The target was small ribosomal subunit protein uS11.

Target sequence: MAKDATRIRRRERKNIASGIAHVNSSFNNTTITITDAQGNAIAWSSAGTMGFKGSRKSTPYAAQVAAEDVAKKAQEHGMRTLEVEVAGPGSGRESALRALQAAGFTVTSIRDVTTIPHNGCRPRKRRRV

Starting nanobody (VHH), numbered sequentially along the chain: QLQLVESGGGLVQAGGSMRLSCAASGFTNIEYMGWHRQAPGKQRELVAKIWDGWTRYDDSVKGRFTISRDNTKNTVYLQMNSLKVEDTAVYYCAAVEPRGDEPYQYWGQGTQVTVSS

This is the structural model for those sequences.
């Protein structure tokens, strides 16, 4: 039977103490979704909704701003503890993580689920132009 | 009208394979899609999700299940190999599409996967 297309009823409750932050740093935007442990979305923010345009939506600062916004929203549900998953080619993944920590979350794990750019290549050594 | 249409579930023997499909229609800006499952007496759990080609799997299915997406059709697939009795569950397709600053999450009806020994 199909689930209703409305918002998740369980996510309207306060006192969701732990969850998962999904940081997606795509080519065109940085988005952050916070879910409960079962994967139900409870809060979302993006560089676009914070006013960034074009390629600046995947910058470290845009990621920081989006993370600060989503952190505030999740804290309104009582959330204190996060697992963090980061994905995508954008440069703001670390800044988003640091912003979540700075907002006061206890980060219990960090997973980098970016799998495509690393297959068949050794980690790139730092090179200067 | 927003729809998630699942297909591919059924009965399969342990060690076998099965492919689930989920077609999304009416969506304009899906953040990610994925599969969850709920076994009898257990809470629903994430199985796999996909964003712009990036994937994440629950540890219990890594190496056996593969999620993929056909962006031209807004369709996500779950290839399930080396199936175990423990994989028996109702499998739900999910899509997250933000509207403004709210994360709307949509679910399919679920499809039963039964793995017999």
């Amino acid at each position: 039977m199909a689930k209703d297309a409305t918002r998740i009823r369980r996510r309207e409750r306060k006192n969701i103490a732990s969850g998962i932050a999904h940081v997606n740093s795509s080519f065109n935007n940085t988005t952050i979704t916070i879910t409960d442990a079962q994967g139900n979305a409870i809060a979302w923010s993006s560089a676009g909704t914070m006013g960034f345009k074009g390629s600046r939506k995947s910058t470290p600062y845009a990621a920081q701003v989006a993370a600060e916004d989503v952190a505030k929203k999740a804290q309104e549900h009582g959330m204190r503890t996060l697992e963090v998953e980061v994905a995508g080619p954008g440069s703001g993944r670390e800044s988003a993580l640091r912003a979540l920590q700075a907002a006061g979350f206890t980060v219990t794990s960090i997973r980098d689920v970016t799998t495509i750019p690393h297959n068949g290549c050794r980690p790139r050594k730092r090179r200067r132009v | 009208q927003l729809q998630l249409v699942e297909s591919g579930g059924g009965l399969v023997q342990a060690g076998g394979s099965m492919r689930l499909s989920c077609a999304a229609s009416g969506f304009t800006n899906i953040e990610y899609m994925g599969w969850h499952r709920q076994a009898p007496g257990k809470q629903r759990e994430l199985v796999a999700k996909i964003w712009d080609g990036w994937t994440r799997y629950d540890d219990s299915v890594k190496g056996r299940f593969t999620i993929s997406r056909d962006n031209t059709k807004n369709t996500v697939y779950l290839q399930m190999n080396s199936l175990k009795v423990e994989d028996t569950a109702v499998y739900y397709c999910a899509a997250v599409e933000p509207r403004g600053d709210e994360p709307y999450q949509y679910w399919g009806q679920g499809t039963q996967v039964t793995v017999s020994s």

All structures and binding outcomes described here were computed predictions, and none came from an assay.

The first variant, E31I+G100T, edited two loops of the starting nanobody, which served as the reference. In CDR1, Glu31 had hydrogen-bonded to and rested against target Thr31, while Gly100 in CDR3 had only grazed target Trp44 and Thr49. The model said the pair weakened the interface. It gave no reliable pose, but isoleucine cannot make the side-chain hydrogen bond, and threonine may have restricted a loop that needed glycine's flexibility.

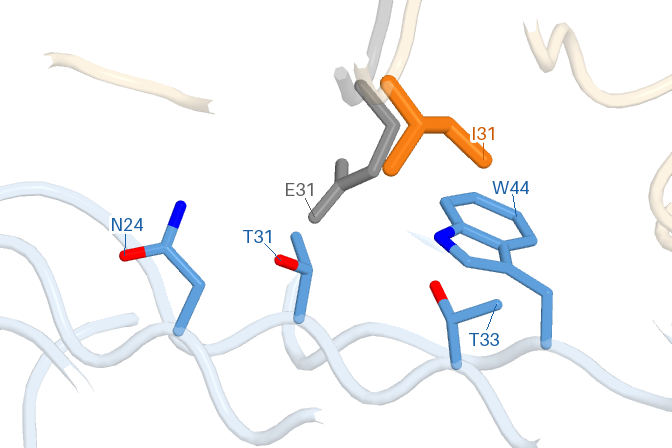
E31I is shown near target Thr31, Thr33 and Trp44, with the old side chain gray, the new one orange and target residues blue. In every panel, a dashed line is a polar contact in that particular model; some don't hold up in repeat predictions, and the text doesn't count them.

D101Y replaced a CDR3 aspartate that had formed a salt bridge with target Lys73. All told, the variant was predicted to bind more weakly. Its placement was uncertain, though trading a small, charged partner for a bulky, neutral ring was a plausible cause.

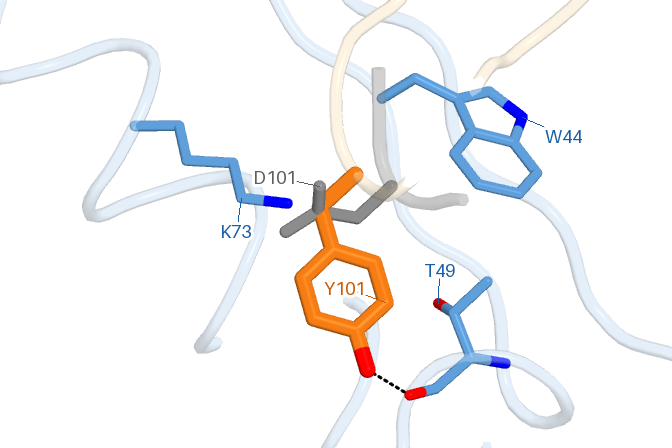
D101Y is shown with target Trp44, Thr49 and Lys73.

W51I+T55L edited CDR2, where Trp51 had lain against target His22, Asn24, Ala87 and Val113, and Thr55 had brushed target Val113. Versus the reference, the variant was predicted to be the weaker binder. No dependable structure emerged. Losing the broad aromatic face seemed the likelier cause, although neither edit was tested alone.

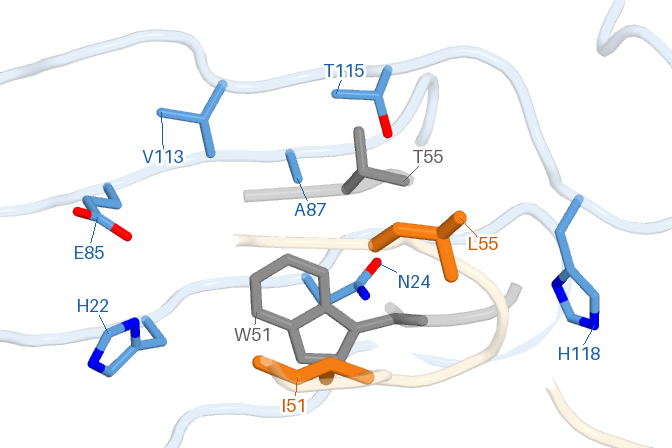
W51I+T55L is shown with target His22, Asn24, Ala87 and Val113.

Y32F+Q105R changed CDR1 Tyr32, which had touched target Thr33, and CDR3 Gln105, which had contacted target Asn40 and hydrogen-bonded to the backbone of target Gly39 and Ala41. Next to the reference, the variant was modelled as binding worse. Its contacts could not be assigned. The long, charged arginine may have fitted the backbone site poorly, but this pair could not separate the two edits.

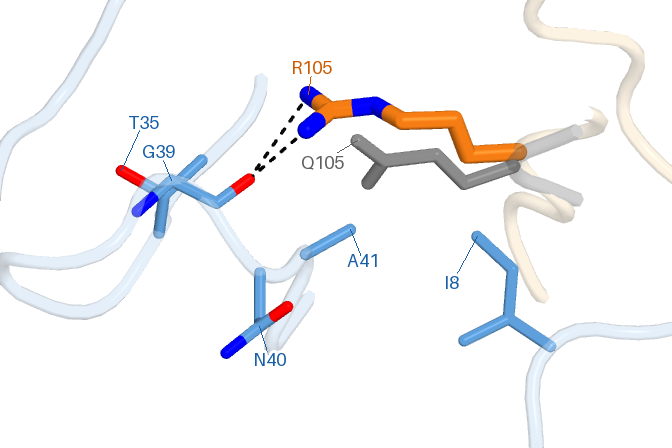
Q105R is shown with target Gly39, Asn40 and Ala41.

W51Q+P103L removed the binder's Trp51 ring from the patch around target His22, along with CDR3 Pro103, which had sat against target Ala41, Ala43 and Trp44. The computed change in binding was a decrease, and the model settled on no clear pose. Glutamine offers no aromatic surface and leucine lacks proline's backbone constraint, so either edit could have been responsible.

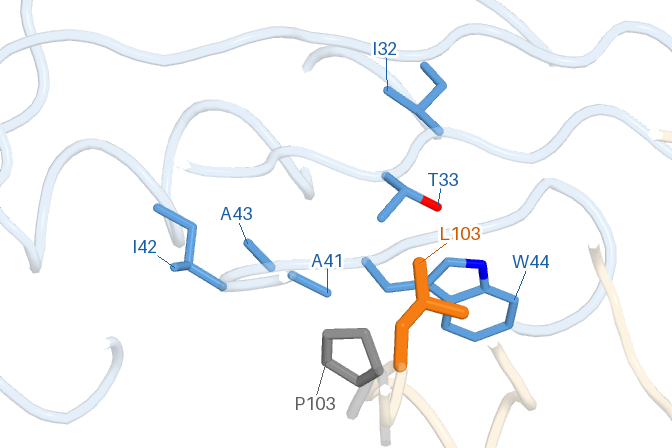
P103L is shown laid onto the reference pose, near target Ala41, Ala43 and Trp44.

W51Y+Q105T again replaced the binder's Trp51, beside target His22 and Asn24, and its Gln105, at the backbone of target Gly39 and Ala41. When evaluated, the pair helped predicted binding, and the variant became the reference. In a shifted pose, Tyr51 leaned on target Asn24 alone, and Thr105 kept both backbone hydrogen bonds. Binder Trp54 reached target Thr115 and framework Trp107 hydrogen-bonded to target Asn40, while binder Tyr106 left target Ala5. Smaller side chains that preserved a ring and hydrogen bonding may have let the nanobody seat better, though neither edit could be credited alone.

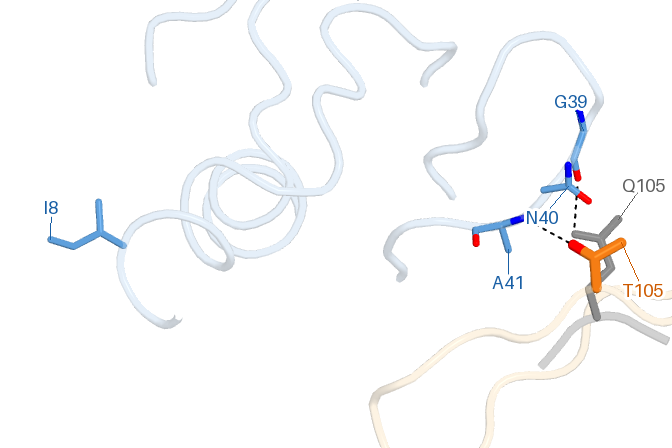
Q105T is shown with target Ile8, Gly39, Asn40 and Ala41.

Y32F, now alone, removed the hydroxyl from the CDR1 ring that had rested on target Thr33. The model said this strengthened the interface, and the edit was carried forward. The pose moved again: Phe32 touched target His22 as well as Thr33, and binder Tyr51 gained contact with target Ala87. A ring with no hydroxyl to desolvate probably suited this surface better. This also cast suspicion on Q105R in the earlier pair, although the background had differed.

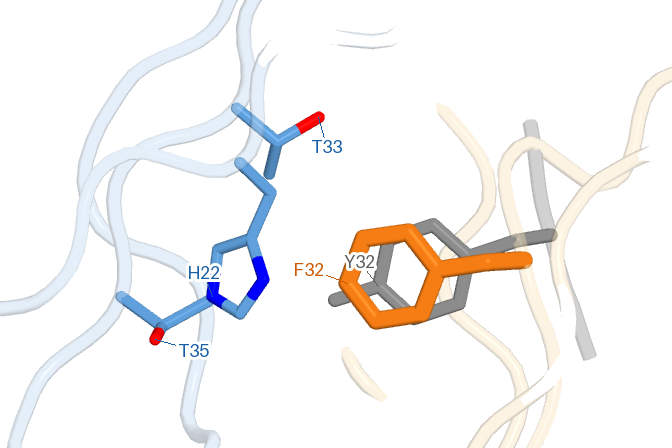
Y32F is shown with target His22, Thr33 and Thr35.

G100R+P103N altered CDR3, where Gly100 had skimmed target Trp44 and Pro103 had lain along target Ala41 through Trp44. All told, the variant was expected to bind far more weakly, and it could not be placed with confidence. Replacing both glycine and proline may have reshaped the loop while bringing polar groups to a largely nonpolar patch.

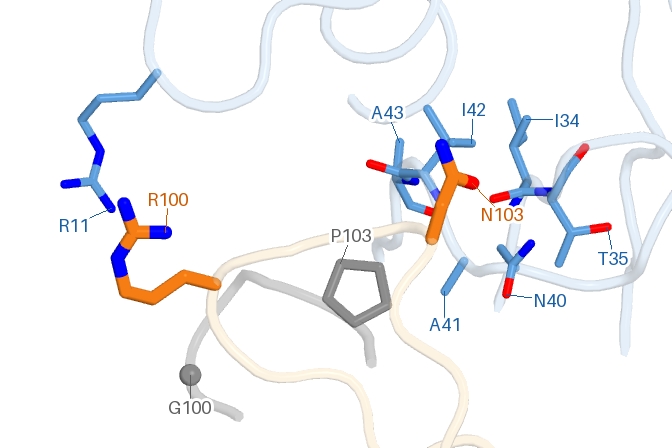
G100R+P103N is shown laid onto the reference pose, near target Asn40, Ala41, Ile42 and Ala43.

G53E added an acidic side chain at a CDR2 position with no lasting target contact. Versus the reference, the variant was predicted to be about as good a binder, and the edit was not kept. Glu53 also found no steady partner, which probably explained the tolerance, although binder Trp107 picked up a contact with target Gly39.

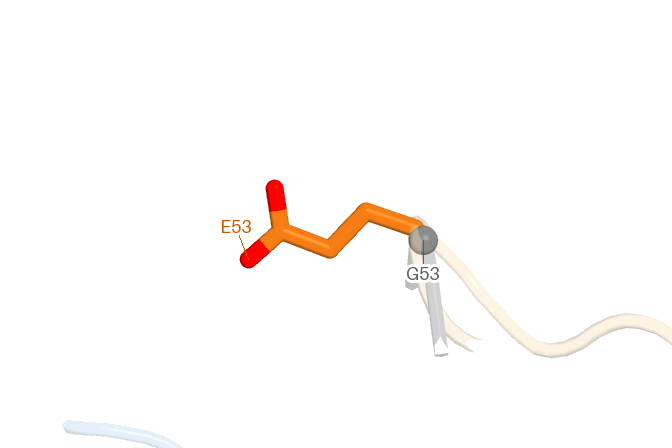
G53E is shown with no target residue close enough to draw.

F32R replaced the CDR1 ring that had covered target His22 and Thr33. Next to the reference, the variant bound far worse in the prediction. No trustworthy pose was available, but a site that preferred phenylalanine to tyrosine was probably even less suited to a flexible, charged side chain.

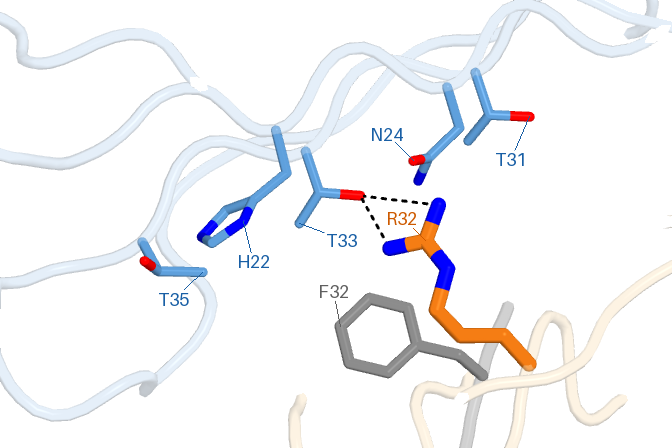
F32R is shown with target His22, Asn24, Thr31 and Thr33.

F32Y+W54Q restored the hydroxyl beside target His22 and Thr33 and replaced CDR2 Trp54, which had spanned target Gly88, Pro89, Thr114 and Thr115. The predicted change in binding was a decrease. The pose shifted, Tyr32 kept only target Thr33, and binder Tyr51 lost target Ala87. Gln54 touched that alanine and hydrogen-bonded to the backbone of target Gly88. Undoing Y32F probably contributed, so the cost of losing the tryptophan remained unclear.

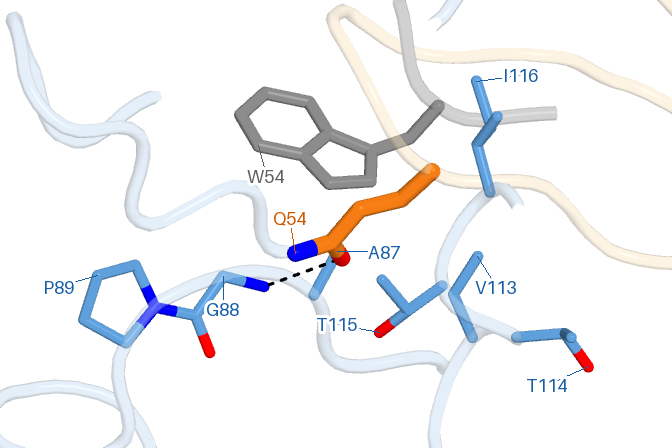
W54Q is shown with target Ala87, Gly88, Pro89, Thr114 and Thr115.

T105N changed the CDR3 threonine that had touched target Gly39 and Asn40 and hydrogen-bonded to the backbone of target Gly39 and Ala41. On evaluation, the edit hurt computed binding. Asn105 kept the Ala41 bond, contacted Asn40 and Ala41, and made a backbone-to-backbone hydrogen bond with target Ile8, but it lost Gly39. Binder Trp54, Val96 and Tyr104 also gained contacts. The Gly39 bond may have mattered more than these additions, but the contacts did not clearly explain the result.

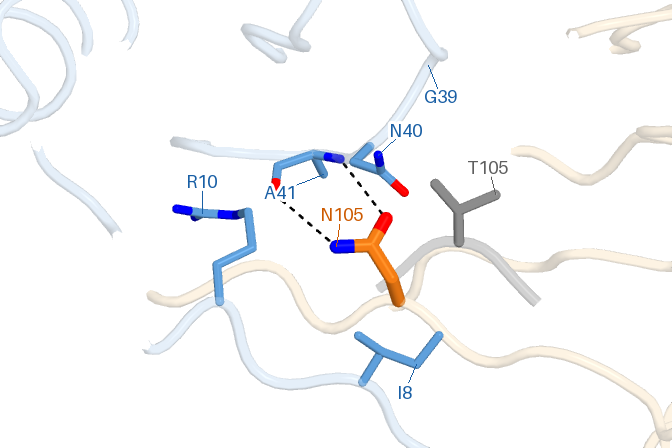
T105N is shown with target Ile8, Gly39, Asn40 and Ala41.

P98I replaced a CDR3 proline that had rested on target Trp44. Versus the reference, the variant was predicted to be the stronger binder, and it became the new reference. Ile98 stayed against Trp44, and framework Asp59 regained a salt bridge with target Arg111 that the starting design had also made. The branched hydrophobic side chain may have fitted the indole better, or removing proline may have relaxed the loop.

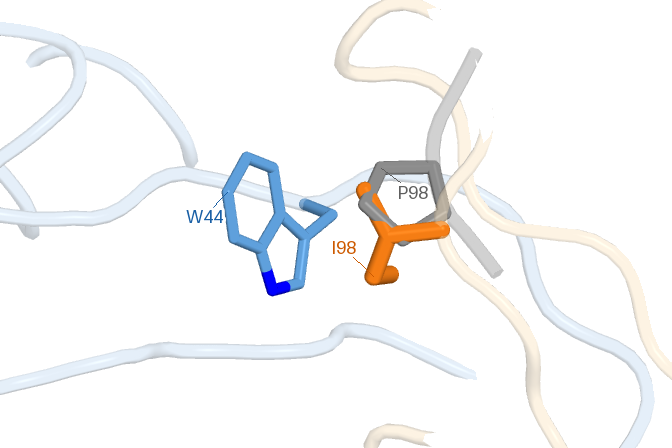
P98I is shown with target Trp44.

R56E+P103Q reversed the charge of CDR2 Arg56, which had formed a salt bridge with target Glu85 and lain against target Val113 and the like-charged Arg111. It also replaced binder Pro103, which had sat on target Ala41, Ala43 and Trp44. Next to the reference, the variant was modelled as binding far worse, with no convincing pose. Repulsion from target Glu85 and loss of the proline were both plausible causes.

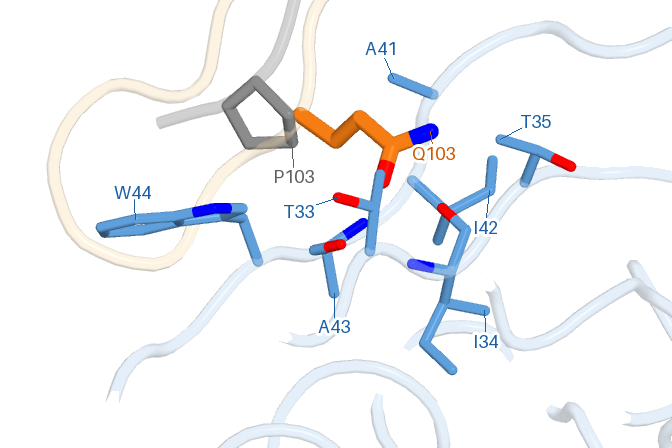
P103Q is shown laid onto the reference pose, near target Ala41, Ala43 and Trp44.

E31Q neutralized the CDR1 glutamate that had touched target Thr31 and hydrogen-bonded to both it and target Trp44. The predicted change in binding was essentially none, and the reference stayed. Gln31 kept only the Trp44 bond, suggesting that neither the charge nor the Thr31 contact was essential.

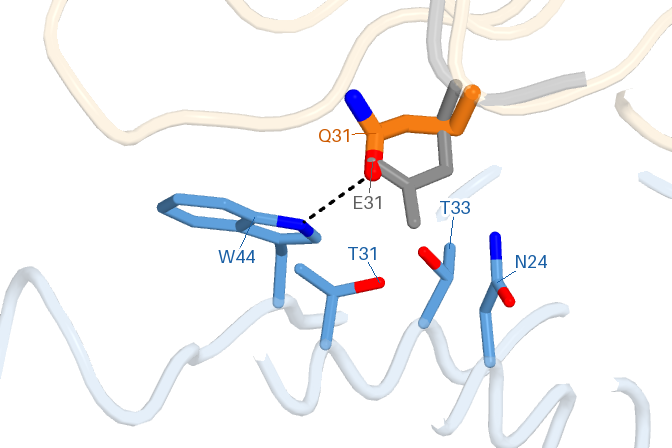
E31Q is shown with target Asn24, Thr31, Thr33 and Trp44.

The best design overall carried Y32F+W51Y+P98I+Q105T. It was predicted to bind far better than the start, with moderate confidence in its modelled interface.

Final sequence: QLQLVESGGGLVQAGGSMRLSCAASGFTNIEFMGWHRQAPGKQRELVAKIYDGWTRYDDSVKGRFTISRDNTKNTVYLQMNSLKVEDTAVYYCAAVEIRGDEPYTYWGQGTQVTVSS

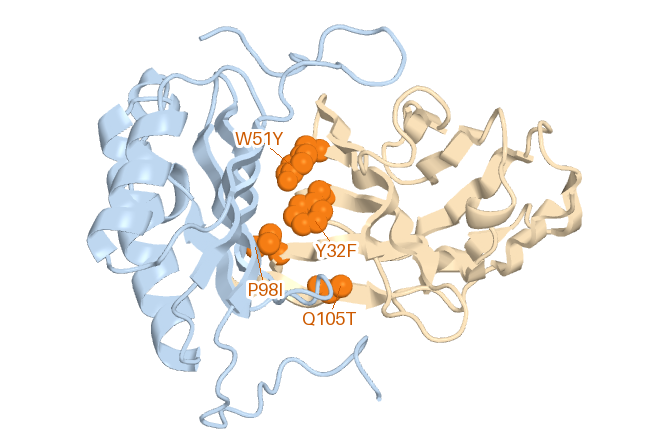
The final complex is shown with the target pale blue, the binder pale orange and the side chains of Y32F+W51Y+P98I+Q105T as orange spheres.

The predictions favored aromatic binder residues around target His22, Thr33 and Ala87: phenylalanine at 32 and, on evidence from paired edits, tyrosine at 51 and tryptophan at 54. Around target Trp44 they favored nonpolar contact from binder Ile98 and Pro103, although Pro103 was never edited alone. At binder position 105 they favored threonine, hydrogen-bonded to the backbone of target Gly39 and Ala41. The best design also paired its Lys49 and Arg56 with target Glu85, Asp59 with target Arg111, and Asp52 with target Arg126. The binder tolerated glutamine at 31 and glutamate at 53.

The predictions disfavored arginine at binder position 32 most clearly among single edits, followed by asparagine at 105 and tyrosine in place of Asp101, a residue that ended up against target Trp44 and Thr49 rather than Lys73. They also disfavored every combination that removed the binder's ring at 51, replaced Gly100 or Pro103, or reversed the charge of Arg56.